Antibody Fv design against a general stress protein

The target is the general stress protein FMN-binding split barrel domain-containing protein from Acidobacteriota.

Target sequence: MEQRDRIFGMLRTCGTVMLVTSSAEGRLEGRPMQVVEIDDRTGNIWFLTGRDSRKVHEVAGHAQVALVCQDERNAYLSVSGVGMVVHEPARVREVWRESFRVWFPDGPDDPNLRLLVVEPLTAEYWDTPGPGKVEYLSL

Starting Fv, numbered sequentially along each chain: VH: QVQLQQWGAGLLKPSETLSLTCAVYGGSLSDARWSWIRQPPGKGLEWIGEIDHKGSTNYNPSLKSRVTMSVDTSKNQFSLKVSSVTAADTAVYFCARGKVYPREPAVWGKGTTVTVSS VL: QSVLTQPPSASGTPGQRVSISCSGSSSNIGILLVWWYQQLPGTAPKLLIFGNDLRPSGVPDRFSGSKSGTSASLAISGLRSEDEADYYCAAWDDDDNASVFGTGTKVTVL

A model of the two together, with the target as the first chain:
Amino acid sequence: MEQRDRIFGMLRTCGTVMLVTSSAEGRLEGRPMQVVEIDDRTGNIWFLTGRDSRKVHEVAGHAQVALVCQDERNAYLSVSGVGMVVHEPARVREVWRESFRVWFPDGPDDPNLRLLVVEPLTAEYWDTPGPGKVEYLSL
Amino acid sequence: QVQLQQWGAGLLKPSETLSLTCAVYGGSLSDARWSWIRQPPGKGLEWIGEIDHKGSTNYNPSLKSRVTMSVDTSKNQFSLKVSSVTAADTAVYFCARGKVYPREPAVWGKGTTVTVSS
Amino acid sequence: QSVLTQPPSASGTPGQRVSISCSGSSSNIGILLVWWYQQLPGTAPKLLIFGNDLRPSGVPDRFSGSKSGTSASLAISGLRSEDEADYYCAAWDDDDNASVFGTGTKVTVL
């Protein structure tokens, strides 16, 4: 409960996380992803992406992913979860901010725009006063 | 632990409207997307549609013209209507809770047998 | 309308390994996740595998899932008589914005 709130607080503070996916050959690949929404009810962590991006294909092949970040206070977070592509135009409009147009110039109605959601399974953090761990069970 | 209880009329005449309701216990409609799936006797599963707590729906394209789903958030229930039924609509109908994403059914009701007389 | 194609039947003797294929397309299995359901006679389906290869709590590790390209596979190792059931794959289709179930496979334990 308190640790869960800390983990979501760290995600919001980081704002951008490294999403780690696996290639078909088993190579781990990371890239920065801006968190666009965190659903406190489910713990789901939302991102925008293009339908044809490499990360979308990698997640479709191997759904287990990691989110890692370091915040301004040198606290560290690692979230292990399941990633999946979501096609929901209404939710894209709900989370859309005009600052995203830099990455998606055709705007929230771009037919190739998708959401990527990560459902957390476990999370670990390292800060003062000390490390903590949260385990999620999605079923 | 989420549990689903479903009910509705089991015997219909051709051209009538099928109406089924599913009640959600141990959770809220806002926690997931909710679906209906049917299975004709001796045949496979057919997804009918899904709905969220705000009433937003997605329907099987082959059934879309005849299907309406709805929610009643005050009762924590969701419902299915299929209009203009024929013998082809005879099936066991299941309600289900989708895992939040990717929205596939995860927890299933026990099913309601619907028979459309000839 | 999208279709996920499975063999209509598969069989094995106790202790053997049985595999069930699920063939889809680039708009479903190719970019989205695969789920598997077990349906014992006269009962509702039960979730067996989610996210291509993950098992819910209570599902034995002799059930495993995998995916390659636009096809997925469910494997049952150490086949037992209680595994005699119908098995269905499922995936969301991105073009239709709808879920699709596989055609189903009846597993018989000989």
């Amino acid at each position: 409960m308190e640790q869960r709130d800390r983990i979501f607080g760290m995600l919001r503070t980081c704002g951008t996380v490294m999403l780690v996916t696996s290639s078909a050959e088993g190579r781990l690949e990371g890239r920065p992803m801006q968190v666009v929404e965190i659903d406190d009810r489910t713990g789901n962590i939302w991102f925008l992406t293009g339908r044809d991006s490499r990360k979308v294909h990698e997640v479709a092949g191997h759904a287990q992913v990691a989110l890692v970040c370091q915040d301004e206070r040198n606290a560290y977070l690692s979230v292990s979860g399941v990633g999946m592509v979501v096609h929901e135009p209404a939710r894209v409009r709900e989370v859309w901010r005009e600052s995203f147009r830099v990455w998606f110039p055709d705007g929230p109605d771009d037919p190739n725009l998708r959401l990527l959601v990560v459902e957390p399974l476990t999370a670990e953090y390292w800060d003062t006063p000390g490390p903590g761990k949260v385990e999620y069970l999605s079923l | 632990q989420v549990q689903l209880q479903q009910w509705g009329a089991g015997l219909l005449k051709p051209s009538e409207t099928l109406s089924l309701t599913c009640a959600v216990y141990g959770g809220s409609l806002s926690d997931a997307r909710w679906s209906w799936i049917r299975q004709p006797p001796g045949k496979g599963l057919e997804w009918i549609g899904e709905i969220d707590h705000k009433g937003s729906t997605n329907y099987n394209p082959s059934l879309k013209s005849r299907v309406t789903m709805s929610v009643d958030t005050s009762k924590n229930q969701f419902s299915l209507k299929v209009s203009s039924v024929t013998a082809a609509d005879t099936a066991v109908y299941f309600c289900a809770r989708g895992k939040v994403y990717p929205r596939e059914p995860a927890v299933w009701g026990k099913g309601t047998t619907v028979t459309v007389s000839s | 309308q999208s279709v996920l194609t499975q063999p209509p039947s598969a069989s094995g003797t106790p202790g053997q390994r049985v595999s069930i294929s699920c063939s889809g397309s680039s708009s479903n299995i190719g970019i989205l996740l695969v789920w598997w359901y077990q349906q014992l006679p006269g009962t509702a389906p039960k979730l067996l595998i989610f996210g291509n290869d993950l098992r819910p709590s209570g599902v034995p590790d002799r059930f495993s899932g995998s995916k390659s390209g636009t096809s997925a596979s469910l494997a049952i190792s150490g086949l037992r008589s209680e595994d005699e059931a119908d098995y269905y794959c499922a995936a969301w289709d991105d073009d239709d914005n709808a879920s699709v179930f596989g055609t189903g496979t009846k597993v018989t334990v000989l």

Every structure here, and every gain, loss or tie in binding, is computed rather than measured.

Heavy-chain Tyr101 lies against target Trp46, Met84, Val86 and Val117 and hydrogen-bonds to Glu88, while light-chain Gly30 grazes target Ala60. How does heavy-chain Y101W + light-chain G30I change affinity?

Prediction: It probably lowers it sharply, and the starting design stays. The candidate has no reliable bound structure. Tryptophan is bulkier and lacks tyrosine's hydroxyl, but losing a flexible glycine could also be responsible.

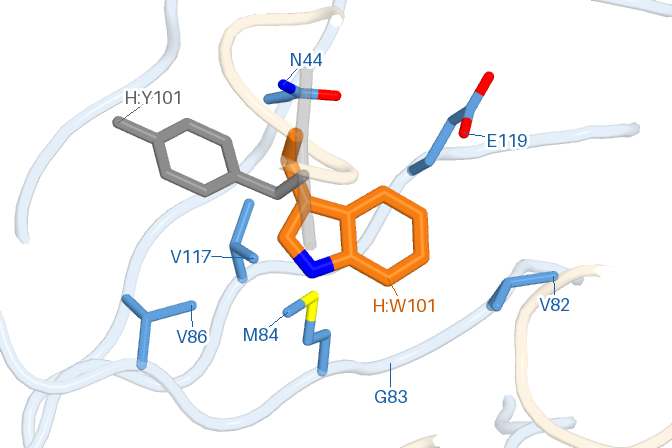
Heavy-chain Y101W near target Met84, Val86 and Val117, with the old side chain gray, the new one orange and target residues blue. Dashes in these pictures mark polar contacts in a single prediction; the text goes by what most predictions agree on, which may be fewer bonds.

Light-chain Asp94 forms salt bridges with target Arg51 and Arg114 and hydrogen-bonds to His87, which light-chain Asn97 brushes. Would one expect light-chain D94G + N97E to bind less well than the starting design?

Prediction: Yes, much weaker binding is expected. No dependable pose emerges. Glycine cannot pair with the arginines, and a glutamate elsewhere in CDR-L3 apparently does not compensate.

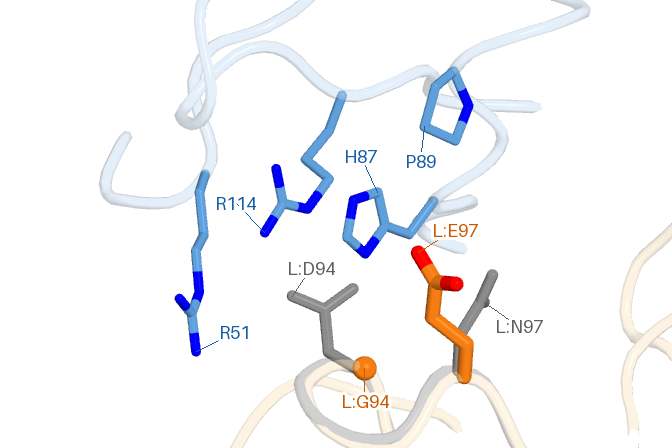
Light-chain D94G + N97E, laid onto the earlier pose, near target Arg51, His87 and Arg114.

Heavy-chain Arg33 only just reaches target Glu88, and light-chain Leu33 nestles against target Ala60, Ala63 and Met84. In which direction does heavy-chain R33Y + light-chain L33I push binding?

Prediction: Steeply downward. The candidate's placement is uncertain, so contacts cannot explain the result. The lost positive charge and the reshaped hydrophobic side chain are both possible causes.

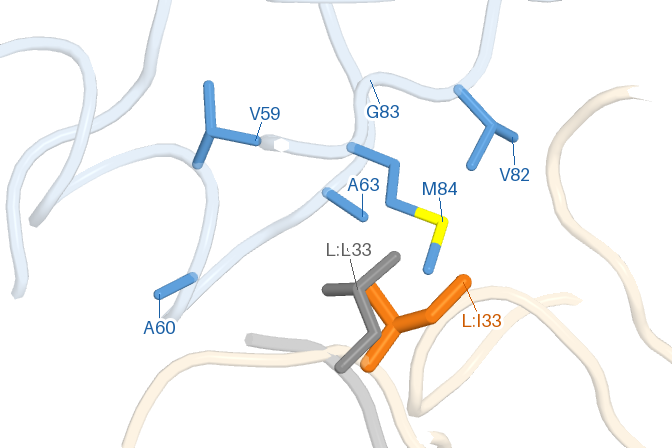
Light-chain L33I beside target Ala60, Ala63 and Met84.

Light-chain Ile31 lightly touches target Arg51 and Ala60, while light-chain Leu54 rests on target Gln64 and Val82. Does light-chain I31T + L54F give better affinity than the starting design has?

Prediction: No, far poorer affinity. There is no trustworthy pose to inspect. Threonine offers less hydrophobic surface, and a rigid phenyl ring may not fit where leucine does.

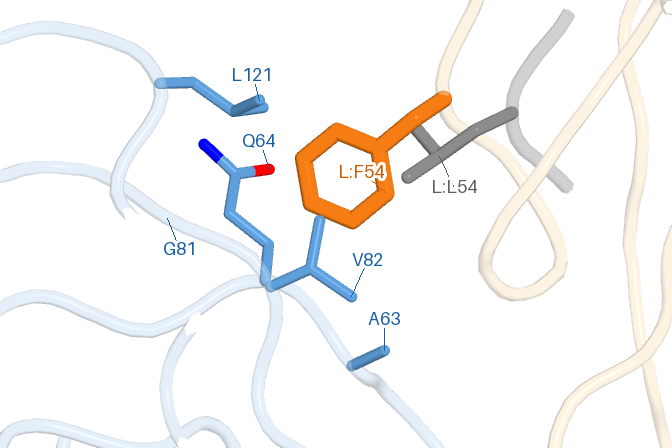
Light-chain L54F beside target Gln64 and Val82.

Light-chain Ile31 and Asn97 make only glancing contacts, the former with target Arg51 and Ala60 and the latter with target His87. Does light-chain I31R + N97S weaken the interaction?

Prediction: Yes, it weakens it, and the starting design remains the best so far. The bound arrangement is unclear, though a new arginine near target Arg51 could bring like charges together.

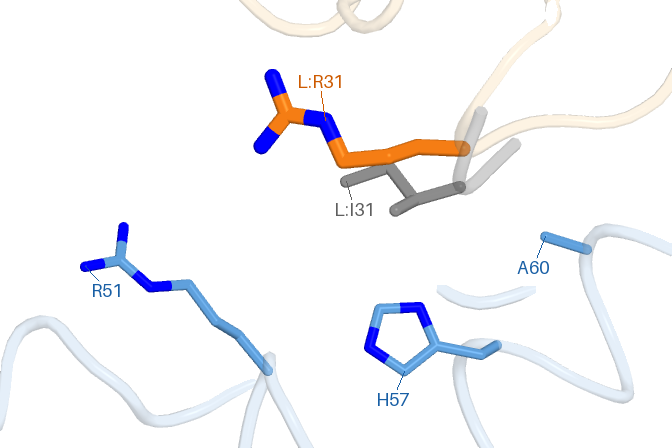
Light-chain I31R near target Arg51, His57 and Ala60.

Heavy-chain Ser30, in CDR-H1, skims target Arg41, and heavy-chain Glu104, in CDR-H3, has no lasting target contact. Is the effect of heavy-chain S30R + E104D on affinity positive, negative or null?

Prediction: Positive, and both replacements are carried forward. The new Arg30 lies against target Arg41. Heavy-chain Arg103 gains a backbone hydrogen bond to target Glu119 while losing its salt bridge to Glu88, and light-chain Asn97 settles against target His87. Heavy-chain Val100 leaves target Thr42, and light-chain Phe50 leaves target Leu139. Arginines can stack despite their charge, but the benefit could equally come from Asp104 adjusting CDR-H3.

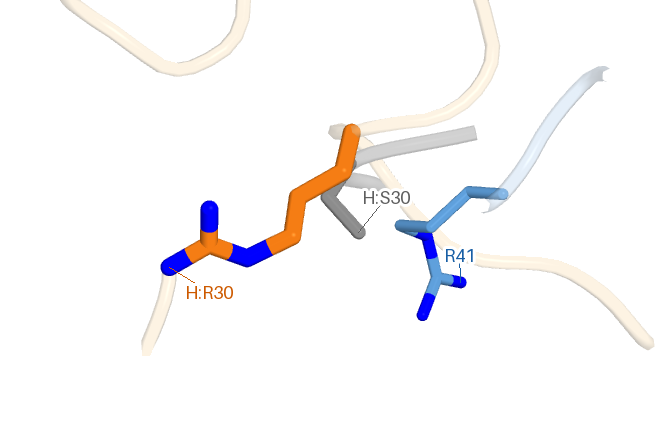
Heavy-chain S30R beside target Arg41.

Heavy-chain Ser56 makes no regular contact with the target, whereas light-chain Leu33 covers target Ala60, Ala63 and Met84. How does heavy-chain S56T + light-chain L33I change affinity?

Prediction: It probably lowers it greatly. Thr56 stays out of contact, and Ile33 keeps only target Met84. The hydrogen bond from heavy-chain Arg103's backbone to target Glu119 also goes. Both candidates containing L33I fare badly, suggesting that isoleucine, which branches nearer the backbone, fits this patch poorly, although it is never tested alone.

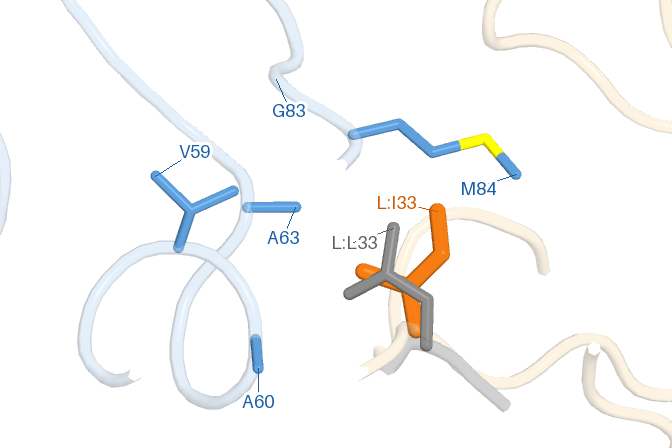
Light-chain L33I with target Val59, Ala60, Ala63 and Met84.

Heavy-chain Arg30 leans on target Arg41, and heavy-chain Pro102 grazes target Asn44 and Glu119. Would one expect heavy-chain R30S + P102G to bind less well than the best design so far?

Prediction: Yes, weaker binding is expected. Ser30 hydrogen-bonds to target Arg41, Gly102 brushes target Met84 and Glu119, and heavy-chain Arg103 reaches target Leu139. These contacts do not readily explain the decline, which may reflect lost arginine packing or a floppier CDR-H3.

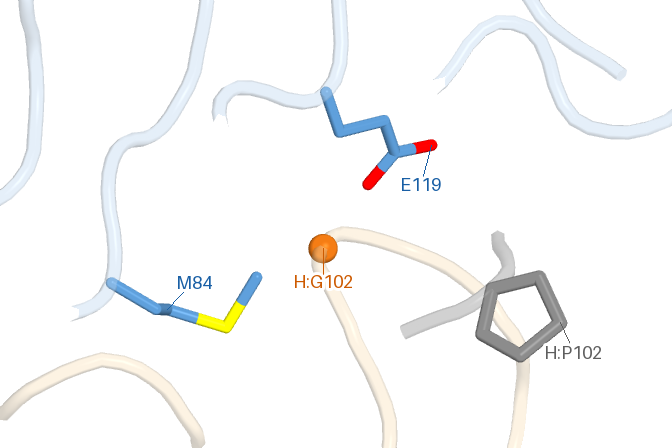
Heavy-chain P102G near target Met84 and Glu119, with the old binder laid onto the new pose.

Light-chain Ile31 now sits against target Arg51, and light-chain Asn52 hydrogen-bonds to the backbone of target Ala60 and Gly61. In which direction does light-chain I31V + N52H push binding?

Prediction: Far downward. No convincing pose is found. Histidine may be unable to reproduce the small amide's hydrogen-bond geometry, and valine has less reach than isoleucine.

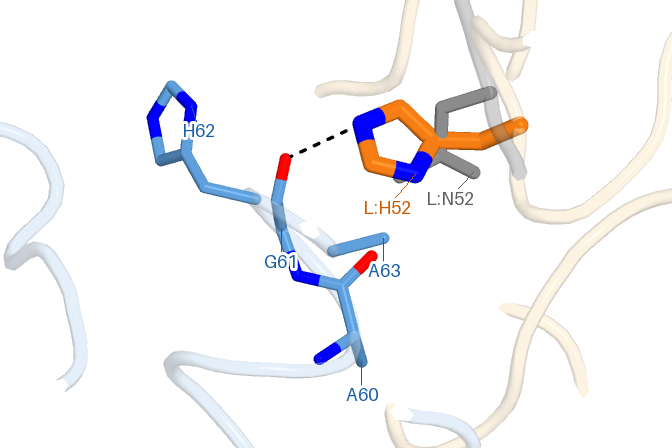
Light-chain N52H beside target Ala60, Gly61 and His62.

Heavy-chain Arg30 contacts target Arg41, while heavy-chain Lys54, in CDR-H2, forms a salt bridge with target Glu94. Does heavy-chain R30D + K54N give better affinity than the best design so far has?

Prediction: No, much poorer affinity. Asp30 still touches target Arg41, but heavy-chain Asp31 loses its salt bridge to that arginine, and Asn54 makes no stable contact. The lost ion pairs are a likely cause. An acid placed beside a target arginine does not necessarily pair with it.

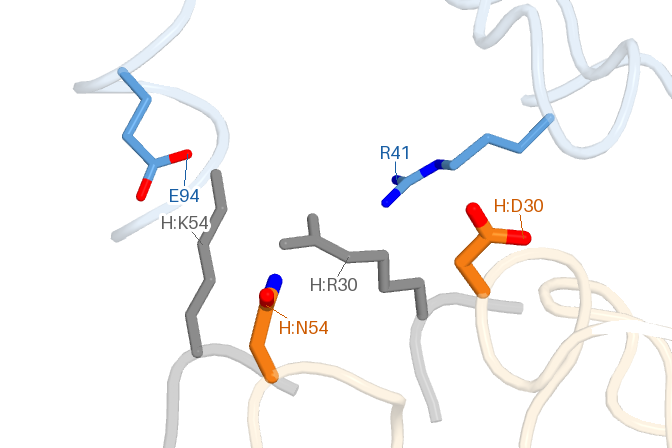
Heavy-chain R30D + K54N with target Arg41 and Glu94.

Heavy-chain Arg33 is in marginal contact with target Glu88, and light-chain Leu54 lies across target Gln64 and Val82. Does heavy-chain R33Y + light-chain L54D weaken the interaction?

Prediction: Yes, severely. Tyr33 hydrogen-bonds to target Glu88, but Asp54 loses target Val82 and scarcely reaches Gln64. Together with the phenylalanine candidate, this suggests that the site prefers leucine's shape and hydrophobicity, although removing the arginine may also cost something.

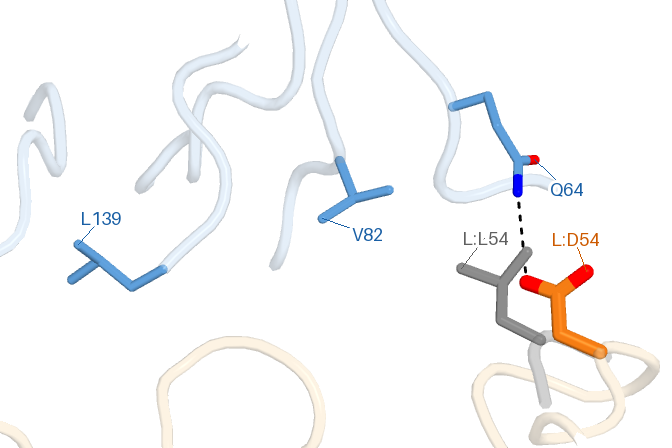
Light-chain L54D near target Gln64, Val82 and Leu139.

Heavy-chain Pro102 brushes target Asn44 and Glu119, while heavy-chain Arg103 holds that glutamate through packing, a salt bridge and a backbone hydrogen bond. Is the effect of heavy-chain P102Q + R103K on affinity positive, negative or null?

Prediction: About null, and the pair is not kept. Both new residues make backbone hydrogen bonds to target Glu119. Gln102 also meets target Leu121, and Lys103 lies against target Glu119 and Leu139 and hydrogen-bonds to the backbone of Pro120 and Leu139. These gains may merely offset the lost salt bridge and proline's rigidity.

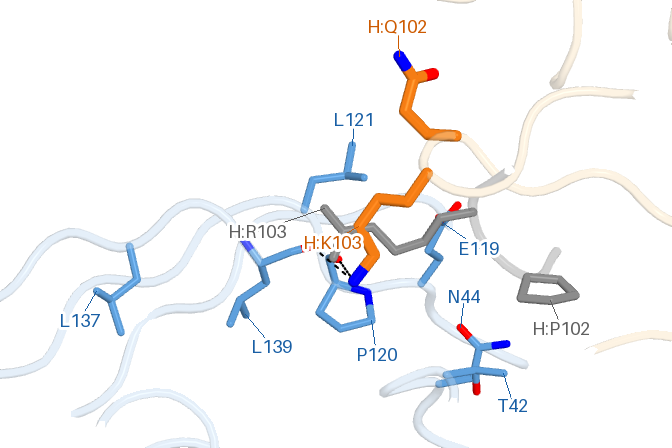
Heavy-chain P102Q + R103K near target Glu119, Pro120, Leu121 and Leu139.

Heavy-chain Arg30 still rests on target Arg41, with heavy-chain Pro102 at the edge of target Asn44 and Glu119. How does heavy-chain R30S + P102F change affinity?

Prediction: It probably lowers it substantially. Ser30 loses contact, and Phe102 spreads over target Asn44, Val82 to Met84 and Val117 to Glu119. The binder shifts, bringing heavy-chain Asp52 near target Glu94 and heavy-chain Arg97 near target Arg41, and breaking heavy-chain Lys54's salt bridge. The ring's packing seems to come at the price of poorly matched charges.

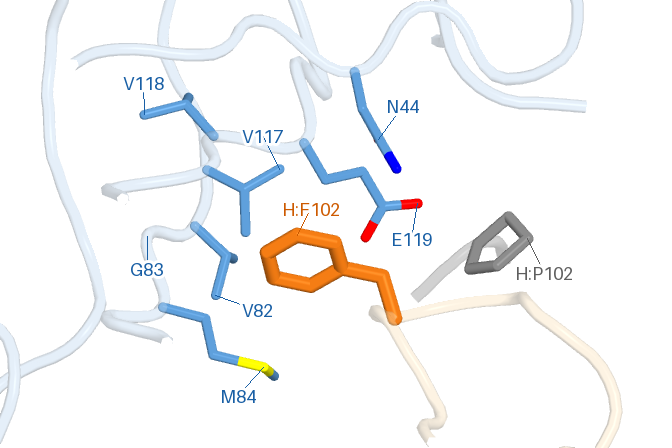
Heavy-chain P102F near target Asn44, Met84 and Glu119, with the old binder laid onto the new pose.

Heavy-chain Val100 has no persistent target contact, and light-chain Gly51, in CDR-L2, just touches target Ala63. Would one expect heavy-chain V100T + light-chain G51A to bind less well than the best design so far?

Prediction: No, better binding is expected, and both replacements are carried forward. Thr100 makes a backbone hydrogen bond to target Asn44, and Ala51 grazes target Ala63 and Val82. Threonine keeps valine's shape while adding polarity, and alanine may steady its loop, but their contributions cannot be separated.

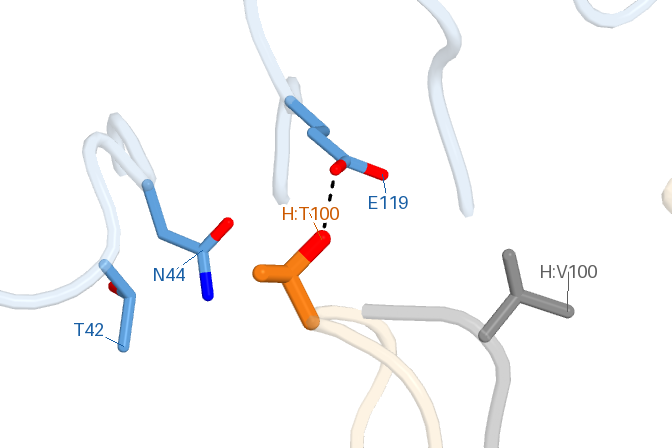
Heavy-chain V100T near target Thr42, Asn44 and Glu119, with the old binder laid onto the new pose.

Light-chain Ala51 borders target Ala63 and Val82, while light-chain Asn97 now presses against target His87 and hydrogen-bonds to its backbone. In which direction does light-chain A51E + N97S push binding?

Prediction: Strongly downward. The candidate cannot be placed reliably. Glutamate would put bulk and charge beside a nonpolar patch, and serine may be too short to keep asparagine's hydrogen bond.

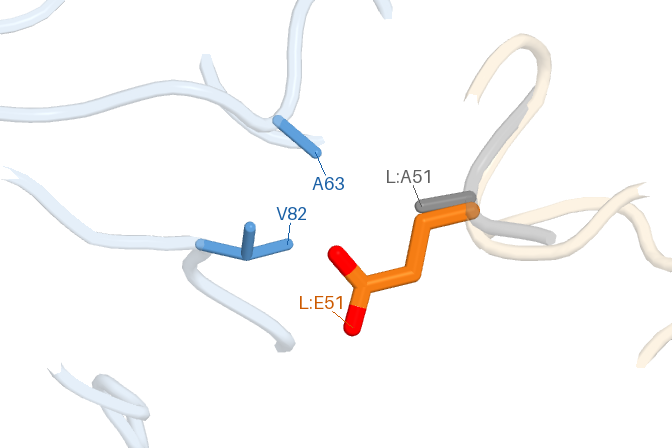
Light-chain A51E, laid onto the earlier pose, near target Ala63 and Val82.

Heavy-chain Ser28 skims target Arg41, and heavy-chain Thr100 has its backbone hydrogen bond to target Asn44. Does heavy-chain S28Y + T100K give better affinity than the best design so far has?

Prediction: No, far poorer affinity. Neither new residue holds a target contact. Heavy-chain Lys99 pairs with target Glu119 and heavy-chain Tyr101 meets target Trp46 and Val86, but heavy-chain Lys54 loses its salt bridge, and light-chain packing against target Val82 and His87 slips. A rearranged CDR-H3 may be unsettling the wider interface.

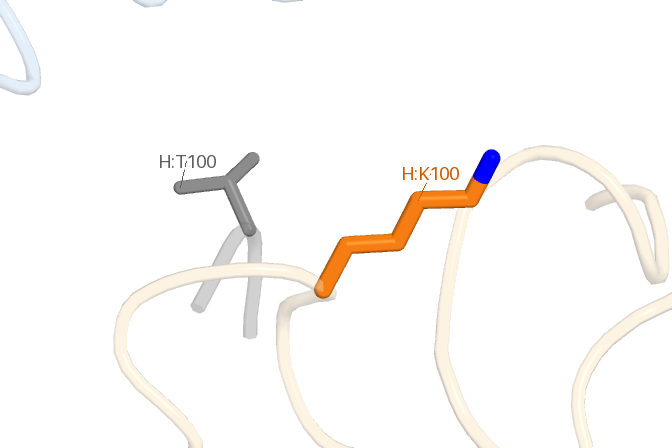
Heavy-chain T100K, with the old binder laid onto the new pose and no target residue near enough to draw.

The best design overall carries heavy-chain S30R + V100T + E104D and light-chain G51A. It is predicted to bind far better than the start, with moderate confidence in its modelled interface.

Final sequence: VH: QVQLQQWGAGLLKPSETLSLTCAVYGGSLRDARWSWIRQPPGKGLEWIGEIDHKGSTNYNPSLKSRVTMSVDTSKNQFSLKVSSVTAADTAVYFCARGKTYPRDPAVWGKGTTVTVSS VL: QSVLTQPPSASGTPGQRVSISCSGSSSNIGILLVWWYQQLPGTAPKLLIFANDLRPSGVPDRFSGSKSGTSASLAISGLRSEDEADYYCAAWDDDDNASVFGTGTKVTVL

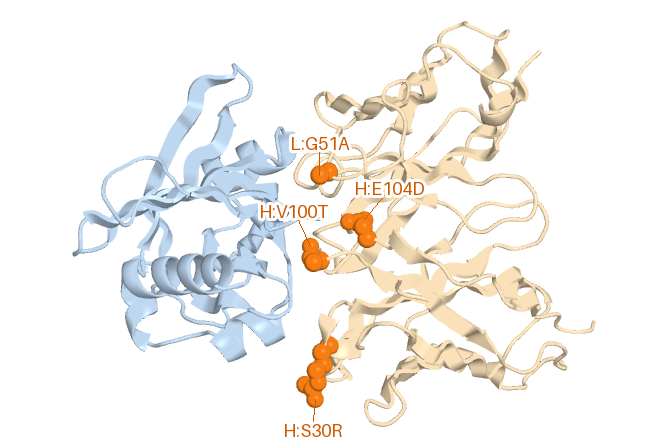
The whole final complex, with the target pale blue, the binder pale orange and side chains that differ from the start as orange spheres.

What does this target want from a binder? The predictions favor aliphatic side chains on the light chain: Leu33 against target Ala60, Ala63 and Met84, Leu54 against target Gln64 and Val82, and Ile31 against target Arg51, Val56 and His57. They also favor small amides at light-chain 52 and 97, which hydrogen-bond to the target backbone at Ala60 and His87.

Around these, the favored design matches charges. Light-chain Asp94 pairs with target Arg51 and Arg114, while heavy-chain Asp31, Arg33 and Lys54 pair with target Arg41, Glu88 and Glu94, respectively. Arginine at heavy-chain 30 and compact residues at heavy-chain 100 and light-chain 51 appear to suit it, though replacements always come in pairs, so single-position preferences are inferences. The predictions argue against removing the charges at light-chain 94 and heavy-chain 54, reshaping the two leucines, charging light-chain 31 or 51, and forcing larger rings into CDR-H3.